The target is a tetratricopeptide repeat protein from Pseudonocardiaceae.

Target sequence: MTTTRPAPTCQAALVLFRRHNLTGAAAALDSLGYIDQHTGHHDQAVHHYRQALTLCRAHGNTYFAANTLDRLGHAHVALGERVAAEAVWQEALELYRTQGRDHDAERVQVHLATP

Starting minibinder sequence: ESEEDREEMRRLMREWAELILKMLEKFREFKESTDPNSEKLRDIKEELKQKVQEAKRLMKSNFGVDPEDLFAEFYDDDAMELFGEFSDDDDDDE

Modelled complex:
């Protein structure tokens, strides 16, 4: 039995790579923020998370944007910036609800309720 | 098919590789200044492993680019060795 995948055309491959690369770049920036947060560089974490959000919004990836907003809230708390944390968590909560992600929404609600 | 399309793909691959290598660089710096048994170090290593494996897969399978060649354009042998540590490849080359 022979199984083959059709080779993508050059134009189709470029469209797929642009979509995947922008998603990959946003994920890499989100991971850079995660590393900075866990190494105590909370200002840098906020910076990298915001860059990831910029790419998510430019790419239209609201699903991943919610993940990054969630992480960004924790970085703001580490800096003592509770108002900023609540703002980004409110946005994440709205996205999670719109996306039907009830478990994530409940988790973020707990964070918003915790002083 | 065009040369412009191929150059655009290569440029996007480089940008992505640069971000991955920045992550590896931060990891190395943290690893050198931290308890090797730190739970934070292990968590960061797992985060990086997924990104490196995804980058290798995309570069090889869809575009015919060897990630070691691309990364070698930008970083020294130490960065390339660290990149290899996050690969699922076997360590048989001796």
């Amino acid at each position: 039995m022979t199984t083959t995948r059709p080779a993508p055309t050059c134009q189709a491959a470029l469209v797929l790579f642009r979509r995947h690369n922008l998603t990959g770049a946003a994920a890499a920036l989100d991971s850079l923020g995660y590393i900075d947060q866990h190494t105590g560089h909370h200002d840098q974490a906020v910076h990298h998370y915001r860059q990831a959000l910029t790419l998510c919004r430019a790419h239209g990836n609201t699903y991943f944007a919610a993940n990054t907003l969630d992480r960004l809230g924790h970085a703001h708390v580490a800096l003592g910036e509770r108002v900023a944390a609540e703002a980004v968590w409110q946005e994440a909560l709205e996205l999670y609800r719109t996306q039907g992600r009830d478990h994530d929404a409940e988790r973020v609600q707990v964070h918003l309720a915790t002083p | 098919e065009s040369e412009e399309d191929r150059e655009e793909m290569r440029r996007l691959m480089r940008e992505w590789a640069e971000l991955i290598l920045k992550m590896l660089e931060k990891f190395r710096e943290f690893k050198e200044s931290t308890d090797p048994n730190s739970e934070k170090l292990r968590d960061i290593k797992e985060e990086l492993k997924q990104k490196v494996q995804e980058a290798k897969r995309l570069m090889k399978s869809n575009f015919g680019v060897d990630p070691e060649d691309l990364f070698a354009e930008f970083y020294d042998d130490d960065a390339m060795e660290l990149f290899g540590e996050f690969s699922d490849d076997d360590d048989d080359d001796e």

All structures and outcomes here are computed predictions, not measurements.

## Variant 1: E47P

With E47P, computed binding goes down from the starting design. In the binder's second helix, E47 forms a salt bridge with target R71, hydrogen-bonds to S31 and lies against Y34, though it is also near the like-charged D30. The variant has no reliable pose. Proline cannot make those polar bonds and tends to disrupt helices, and either could explain the drop.

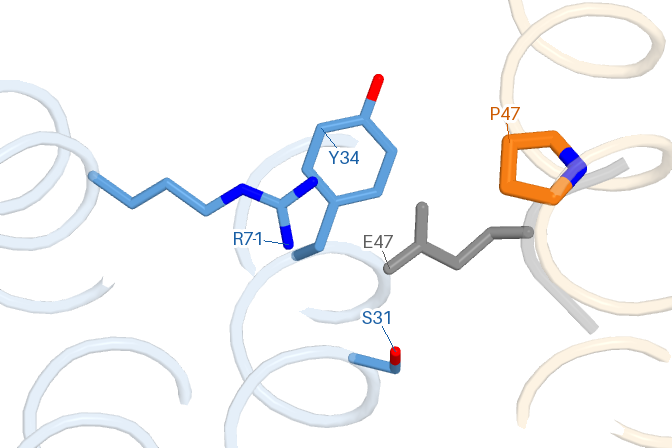
E47P laid onto the earlier pose near target S31, Y34 and R71, with the old side chain gray, the new one orange and target residues blue. These views use one predicted model apiece and draw its polar contacts as dashes; the text counts only contacts that most of the models share.

## Variant 2: S2E + E8Q + I20L

S2E + E8Q + I20L is a poorer predicted binder than the starting design. Binder S2, in a loop, and I20, in the first helix, only graze the target, while E8 rests on target L14 and forms a salt bridge with R18. The variant cannot be placed with confidence. Losing the charge at position 8 is a plausible cause, but the edits are not tested separately.

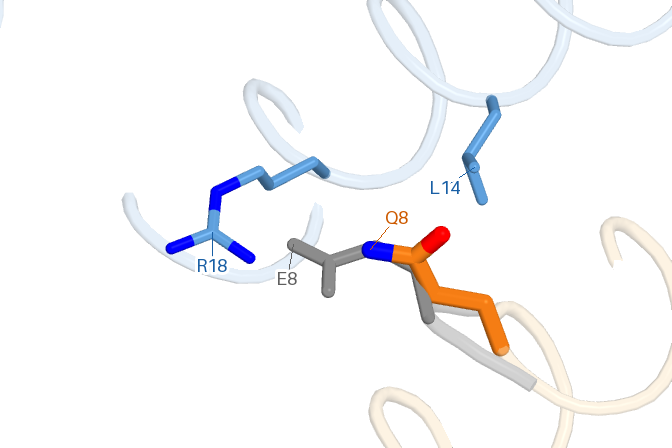
E8Q beside target L14 and R18.

## Variant 3: L12R

L12R scores far below the starting design. Binder L12, in the first helix, lies against target F17 and N21, and with arginine there the prediction finds no dependable pose. A charged group probably fits badly where a hydrophobic side chain covers an aromatic ring.

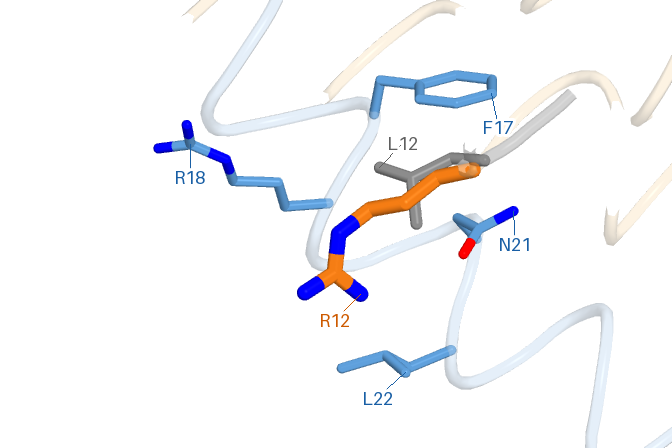
L12R with target F17, R18, N21 and L22.

## Variant 4: M13V + K51L

M13V + K51L comes out behind in the prediction, so the starting design remains the running best. Binder M13 touches target F17, while K51, in the second helix, meets A27 and hydrogen-bonds to S31. The new pose is uncertain. Valine has less reach than methionine, and leucine cannot make lysine's hydrogen bond, so either edit may contribute.

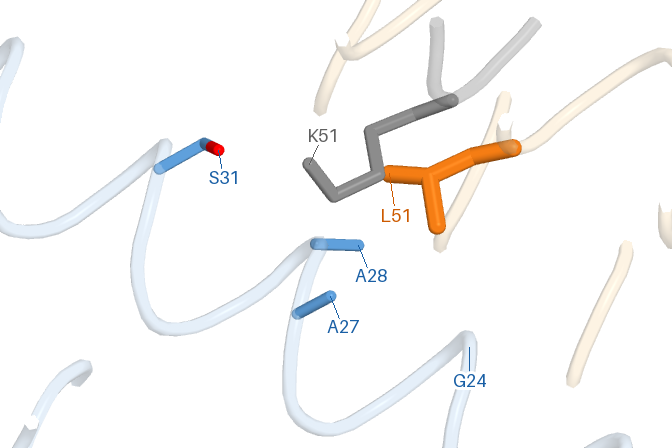
K51L near target G24, A27, A28 and S31.

## Variant 5: K51R

K51R is a better predicted binder and becomes the running best. Arginine keeps the hydrogen bond to target S31 and adds a salt bridge with D30. Its broad, charged tip seems to suit this polar pair, despite the nearby positive charge of target R71.

Elsewhere, binder F27 now meets target I35, and binder N62 hydrogen-bonds to H20. Binder E47 loses its bond to S31, but also its unfavorable closeness to D30.

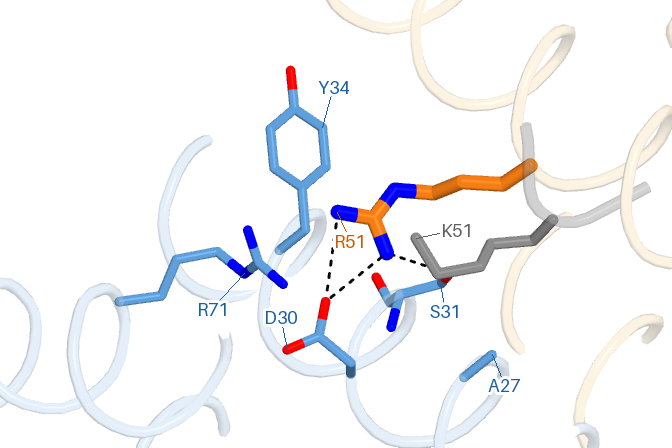
K51R with target A27, D30, S31, Y34 and R71, the old binder laid onto the new pose.

## Variant 6: K40E + D43H

For K40E + D43H, computed binding goes down sharply from the running best. Both positions are in the binder's second helix. K40 lies against target H38 and hydrogen-bonds to its backbone, while D43 just brushes Y34. No trustworthy pose emerges. Glutamate cannot donate a hydrogen bond as lysine does, which may matter, although D43H could share the blame.

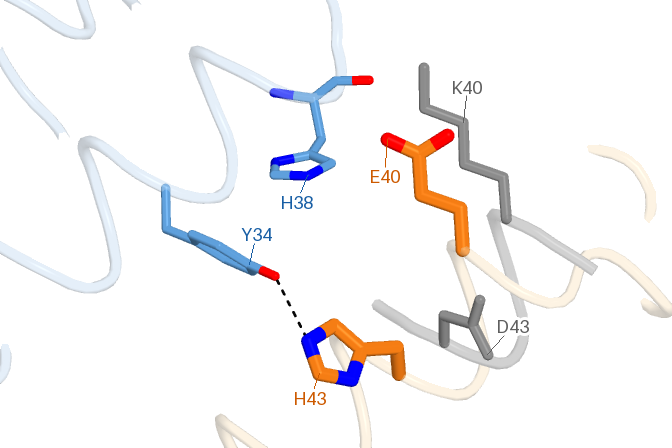
K40E and D43H beside target Y34 and H38.

## Variant 7: M23L + F63L

M23L + F63L falls far behind the running best in the prediction. Binder M23 sits against target S31 and L32, and binder F63, in the second helix, covers F17, H20 and N21. The variant has no well-defined placement. Both edits stay hydrophobic, so shape may be the issue: leucine branches where methionine does not, and offers less surface than phenylalanine.

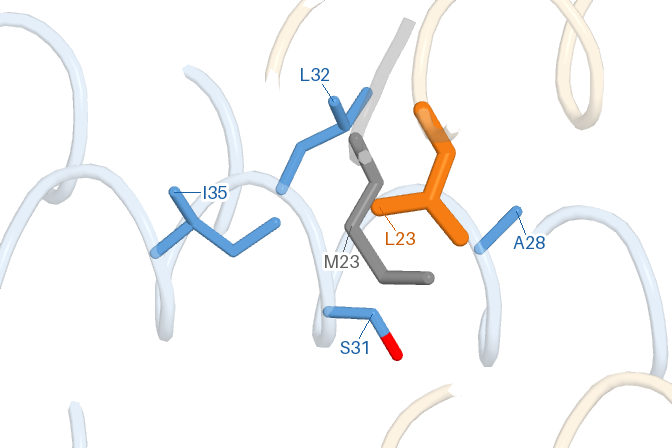
M23L among target A28, S31, L32 and I35.

## Variant 8: E8D + L48N + N62D

E8D + L48N + N62D is a much poorer predicted binder than the running best. Binder E8 pairs with target R18, binder L48 lightly touches Y34 and I35, and binder N62 hydrogen-bonds to H20. The prediction does not settle on a pose. These edits shorten an acid, make a hydrophobic position polar and remove a hydrogen-bond donor, and their effects cannot be separated.

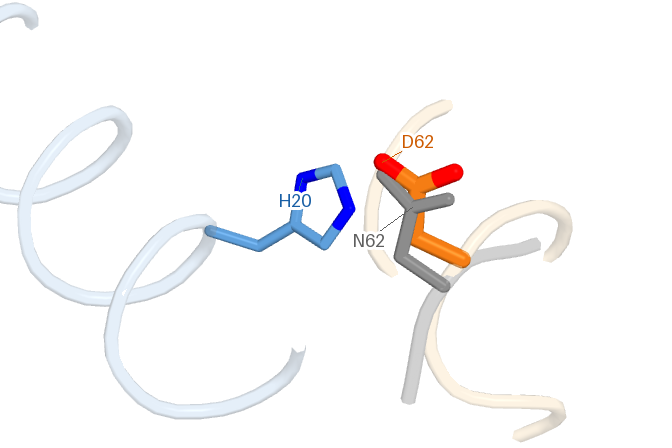
N62D near target H20, the variant laid onto the earlier pose.

## Variant 9: M13Y + K26H + K40T

M13Y + K26H + K40T scores far below the running best. Binder K26, in the first helix, runs along target L32 and I35, forms a salt bridge with D36 and hydrogen-bonds to Q44. The variant lacks a reliable pose. Histidine, shorter and mostly neutral, probably cannot do all this. However, binder M13's contact with target F17 and binder K40's bond to H38 are at stake too.

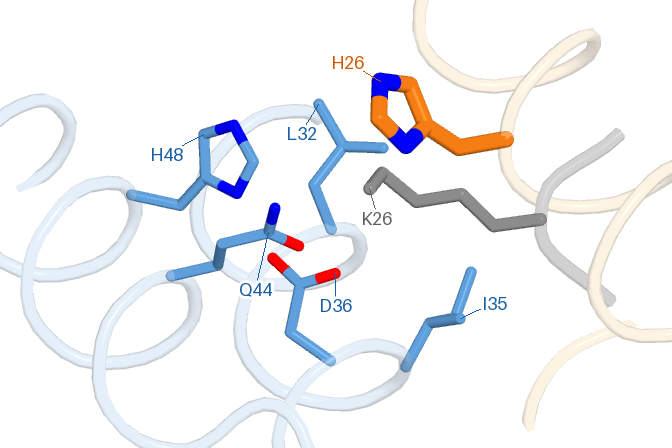
K26H with target L32, I35, D36, Q44 and H48.

## Variant 10: W16F + N62E

With W16F + N62E, computed binding goes up, and both edits join K51R in the running best. In the binder's first helix, W16 touches target G24, whereas F16 reaches A25 and A28 as well. The smaller ring may sit more snugly on these small residues. Binder position 62 leaves target H20 to lie against L22 and hydrogen-bond to T23 and the backbone of G24.

The pose also shifts. Binder E8 trades target R18 for R19 and hydrogen-bonds to H20, while binder L12 gains target L16. The improvement belongs to the pair of edits, since neither is tried alone.

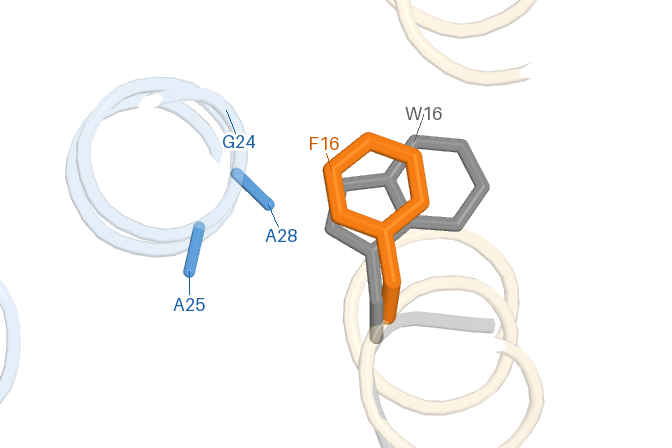
W16F over target G24, A25 and A28, the old binder laid onto the new pose.

## Variant 11: F30I + E62D

F30I + E62D comes out far behind in the prediction. Binder position 30 still touches target T39 as isoleucine, but D62 keeps no steady contact, giving up L22, T23 and G24. The pose moves again, with binder E8 returning to target R18 and binder L12 leaving L16. Aspartate may be too short to support the previous arrangement, though F30I is not cleared.

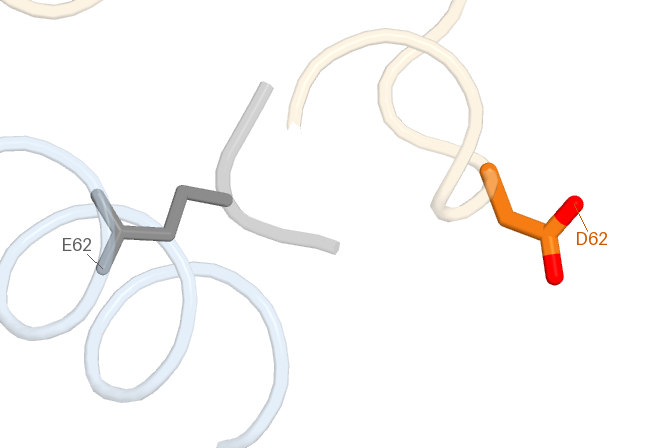
E62D, the old binder laid onto the new pose, with no target residue close enough to be drawn.

## Variant 12: L12M + L58Y

L12M + L58Y scores above the running best and takes its place. Binder M12 keeps leucine's contacts with target F17, H20 and L22 but loses L16. In the second helix, Y58 keeps target G24 and adds L22, perhaps because its ring covers more of this patch. Binder L19 also gains target T9. Binder E62 loses its hydrogen bonds, so these appear dispensable here.

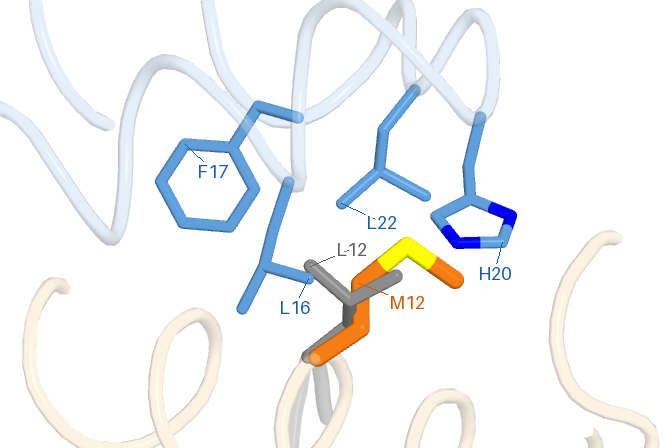
L12M among target L16, F17, H20 and L22.

## Variant 13: F16E

F16E sends computed binding down steeply from the running best. Binder F16 covers target G24, A25 and A28, and without it the pose becomes uncertain. Glutamate removes the ring and brings a charge to residues with no charge to match it. This single edit suggests that the patch needs nonpolar cover.

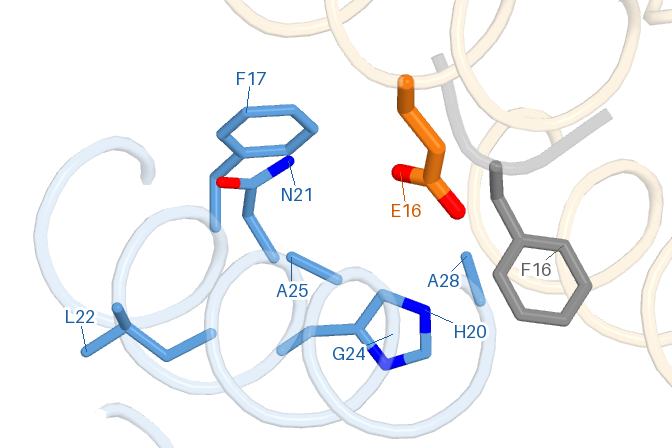
F16E facing target G24, A25 and A28, with F17, H20, N21 and L22 nearby.

## Variant 14: M12L + M23L + A55L

M12L + M23L + A55L comes out ahead in the prediction, and all are carried forward. Binder position 12 returns to leucine and regains target L16. Binder L23 keeps methionine's contacts with S31, L32 and I35. In the second helix, A55 has no steady contact, but L55 reaches target A27 and A28. Around them, binder F16 gains target L22, and binder L19 gains A25 while losing L32.

Filling space at position 55 is a plausible benefit, though it is not isolated. The tolerance for M23L here makes F63L the likelier culprit in variant 7, but the surrounding design has changed since then.

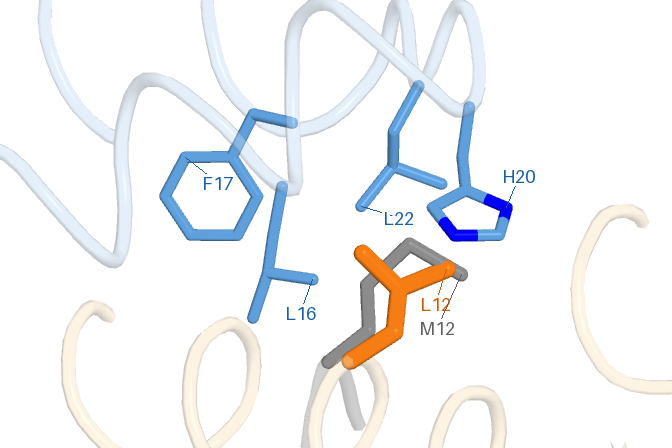
M12L with target L16, F17, H20 and L22.

## Variant 15: F16R + L19S

F16R + L19S is a far poorer predicted binder than the running best. Binder F16 lies on target L22, G24 and A25, and binder L19, a helical turn away, meets T9, F17, A25, A28 and L29. No convincing pose remains. A charged side chain and a small polar one probably leave this largely nonpolar surface poorly covered, in keeping with F16E.

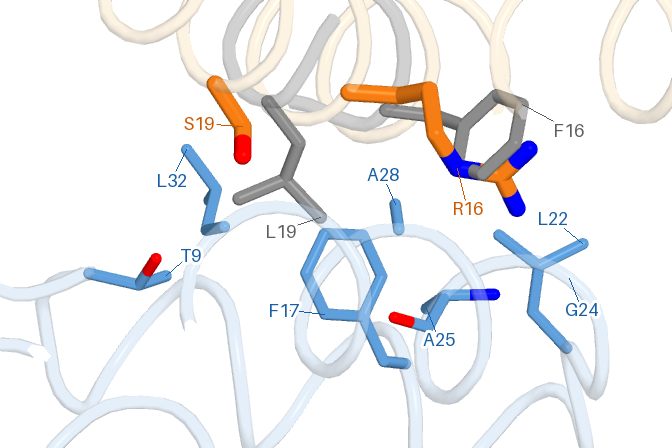
F16R and L19S laid onto the earlier pose near target T9, F17, L22, G24, A25, A28 and L32.

## Variant 16: K22E + E54K

K22E + E54K scores about level with the running best and is not kept. Binder position 22 touches target L32 as either lysine or glutamate, and position 54 has no steady contact in either form. Neither forms a salt bridge with the target, which may explain why reversing their charges matters so little.

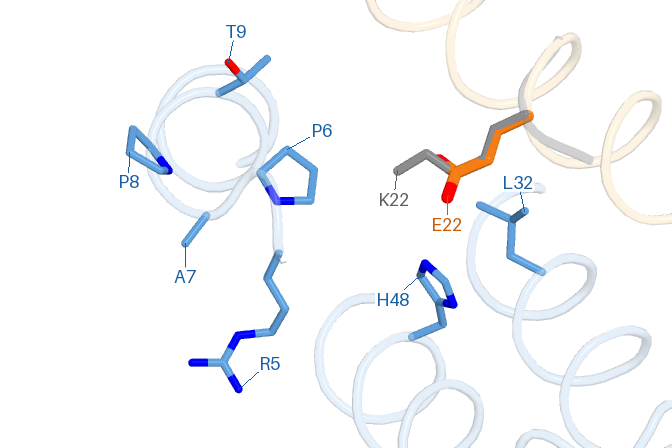
K22E near target L32 and H48 and the stretch from R5 to T9.

## What the predictions favor

The best design is variant 14, a far better predicted binder than the start, with a confidently modelled interface. Its net edits are W16F + M23L + K51R + A55L + L58Y + N62E.

Final sequence: ESEEDREEMRRLMREFAELILKLLEKFREFKESTDPNSEKLRDIKEELKQRVQELKRYMKSEFGVDPEDLFAEFYDDDAMELFGEFSDDDDDDE

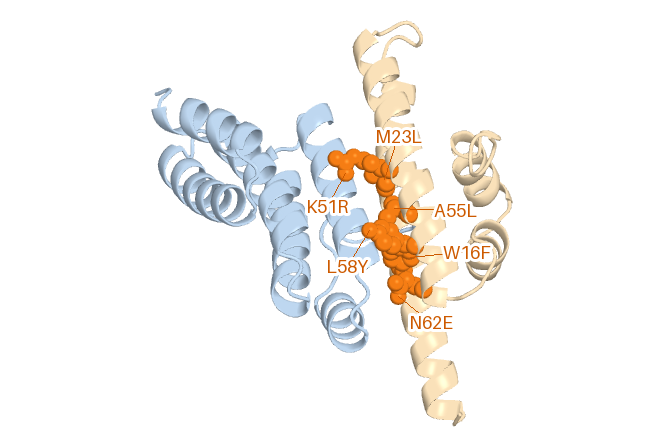
The final complex, with the target pale blue, the binder pale orange and side chains that differ from the start as orange spheres.

The predictions favor hydrophobic side chains along the binder's first helix: leucine or methionine at 12 against target F17 and L22, phenylalanine at 16 over G24 and A25, and leucine at 19 beside A25, A28 and L29. Binder L23, F27 and F30 extend this strip toward target L32, I35 and T39. From the second helix, binder L55 and Y58 cover target G24, A27 and A28, and E62 and F63 meet L22, although their individual contributions are untested.

Around this core, the predictions favor long polar side chains with matching partners. Arginine at binder 51, paired with target D30 and S31, is the only edit shown to help by itself. Binder E8 pairs with target R19, binder K26 with D36, and binder K40 with the backbone of H38.

The clearest things to avoid are arginine at binder 12, glutamate at 16 and proline at 47. Evidence from combined edits also argues against arginine at 16, serine at 19, aspartate at 62, leucine at 63, and replacing E8, K26 or K40.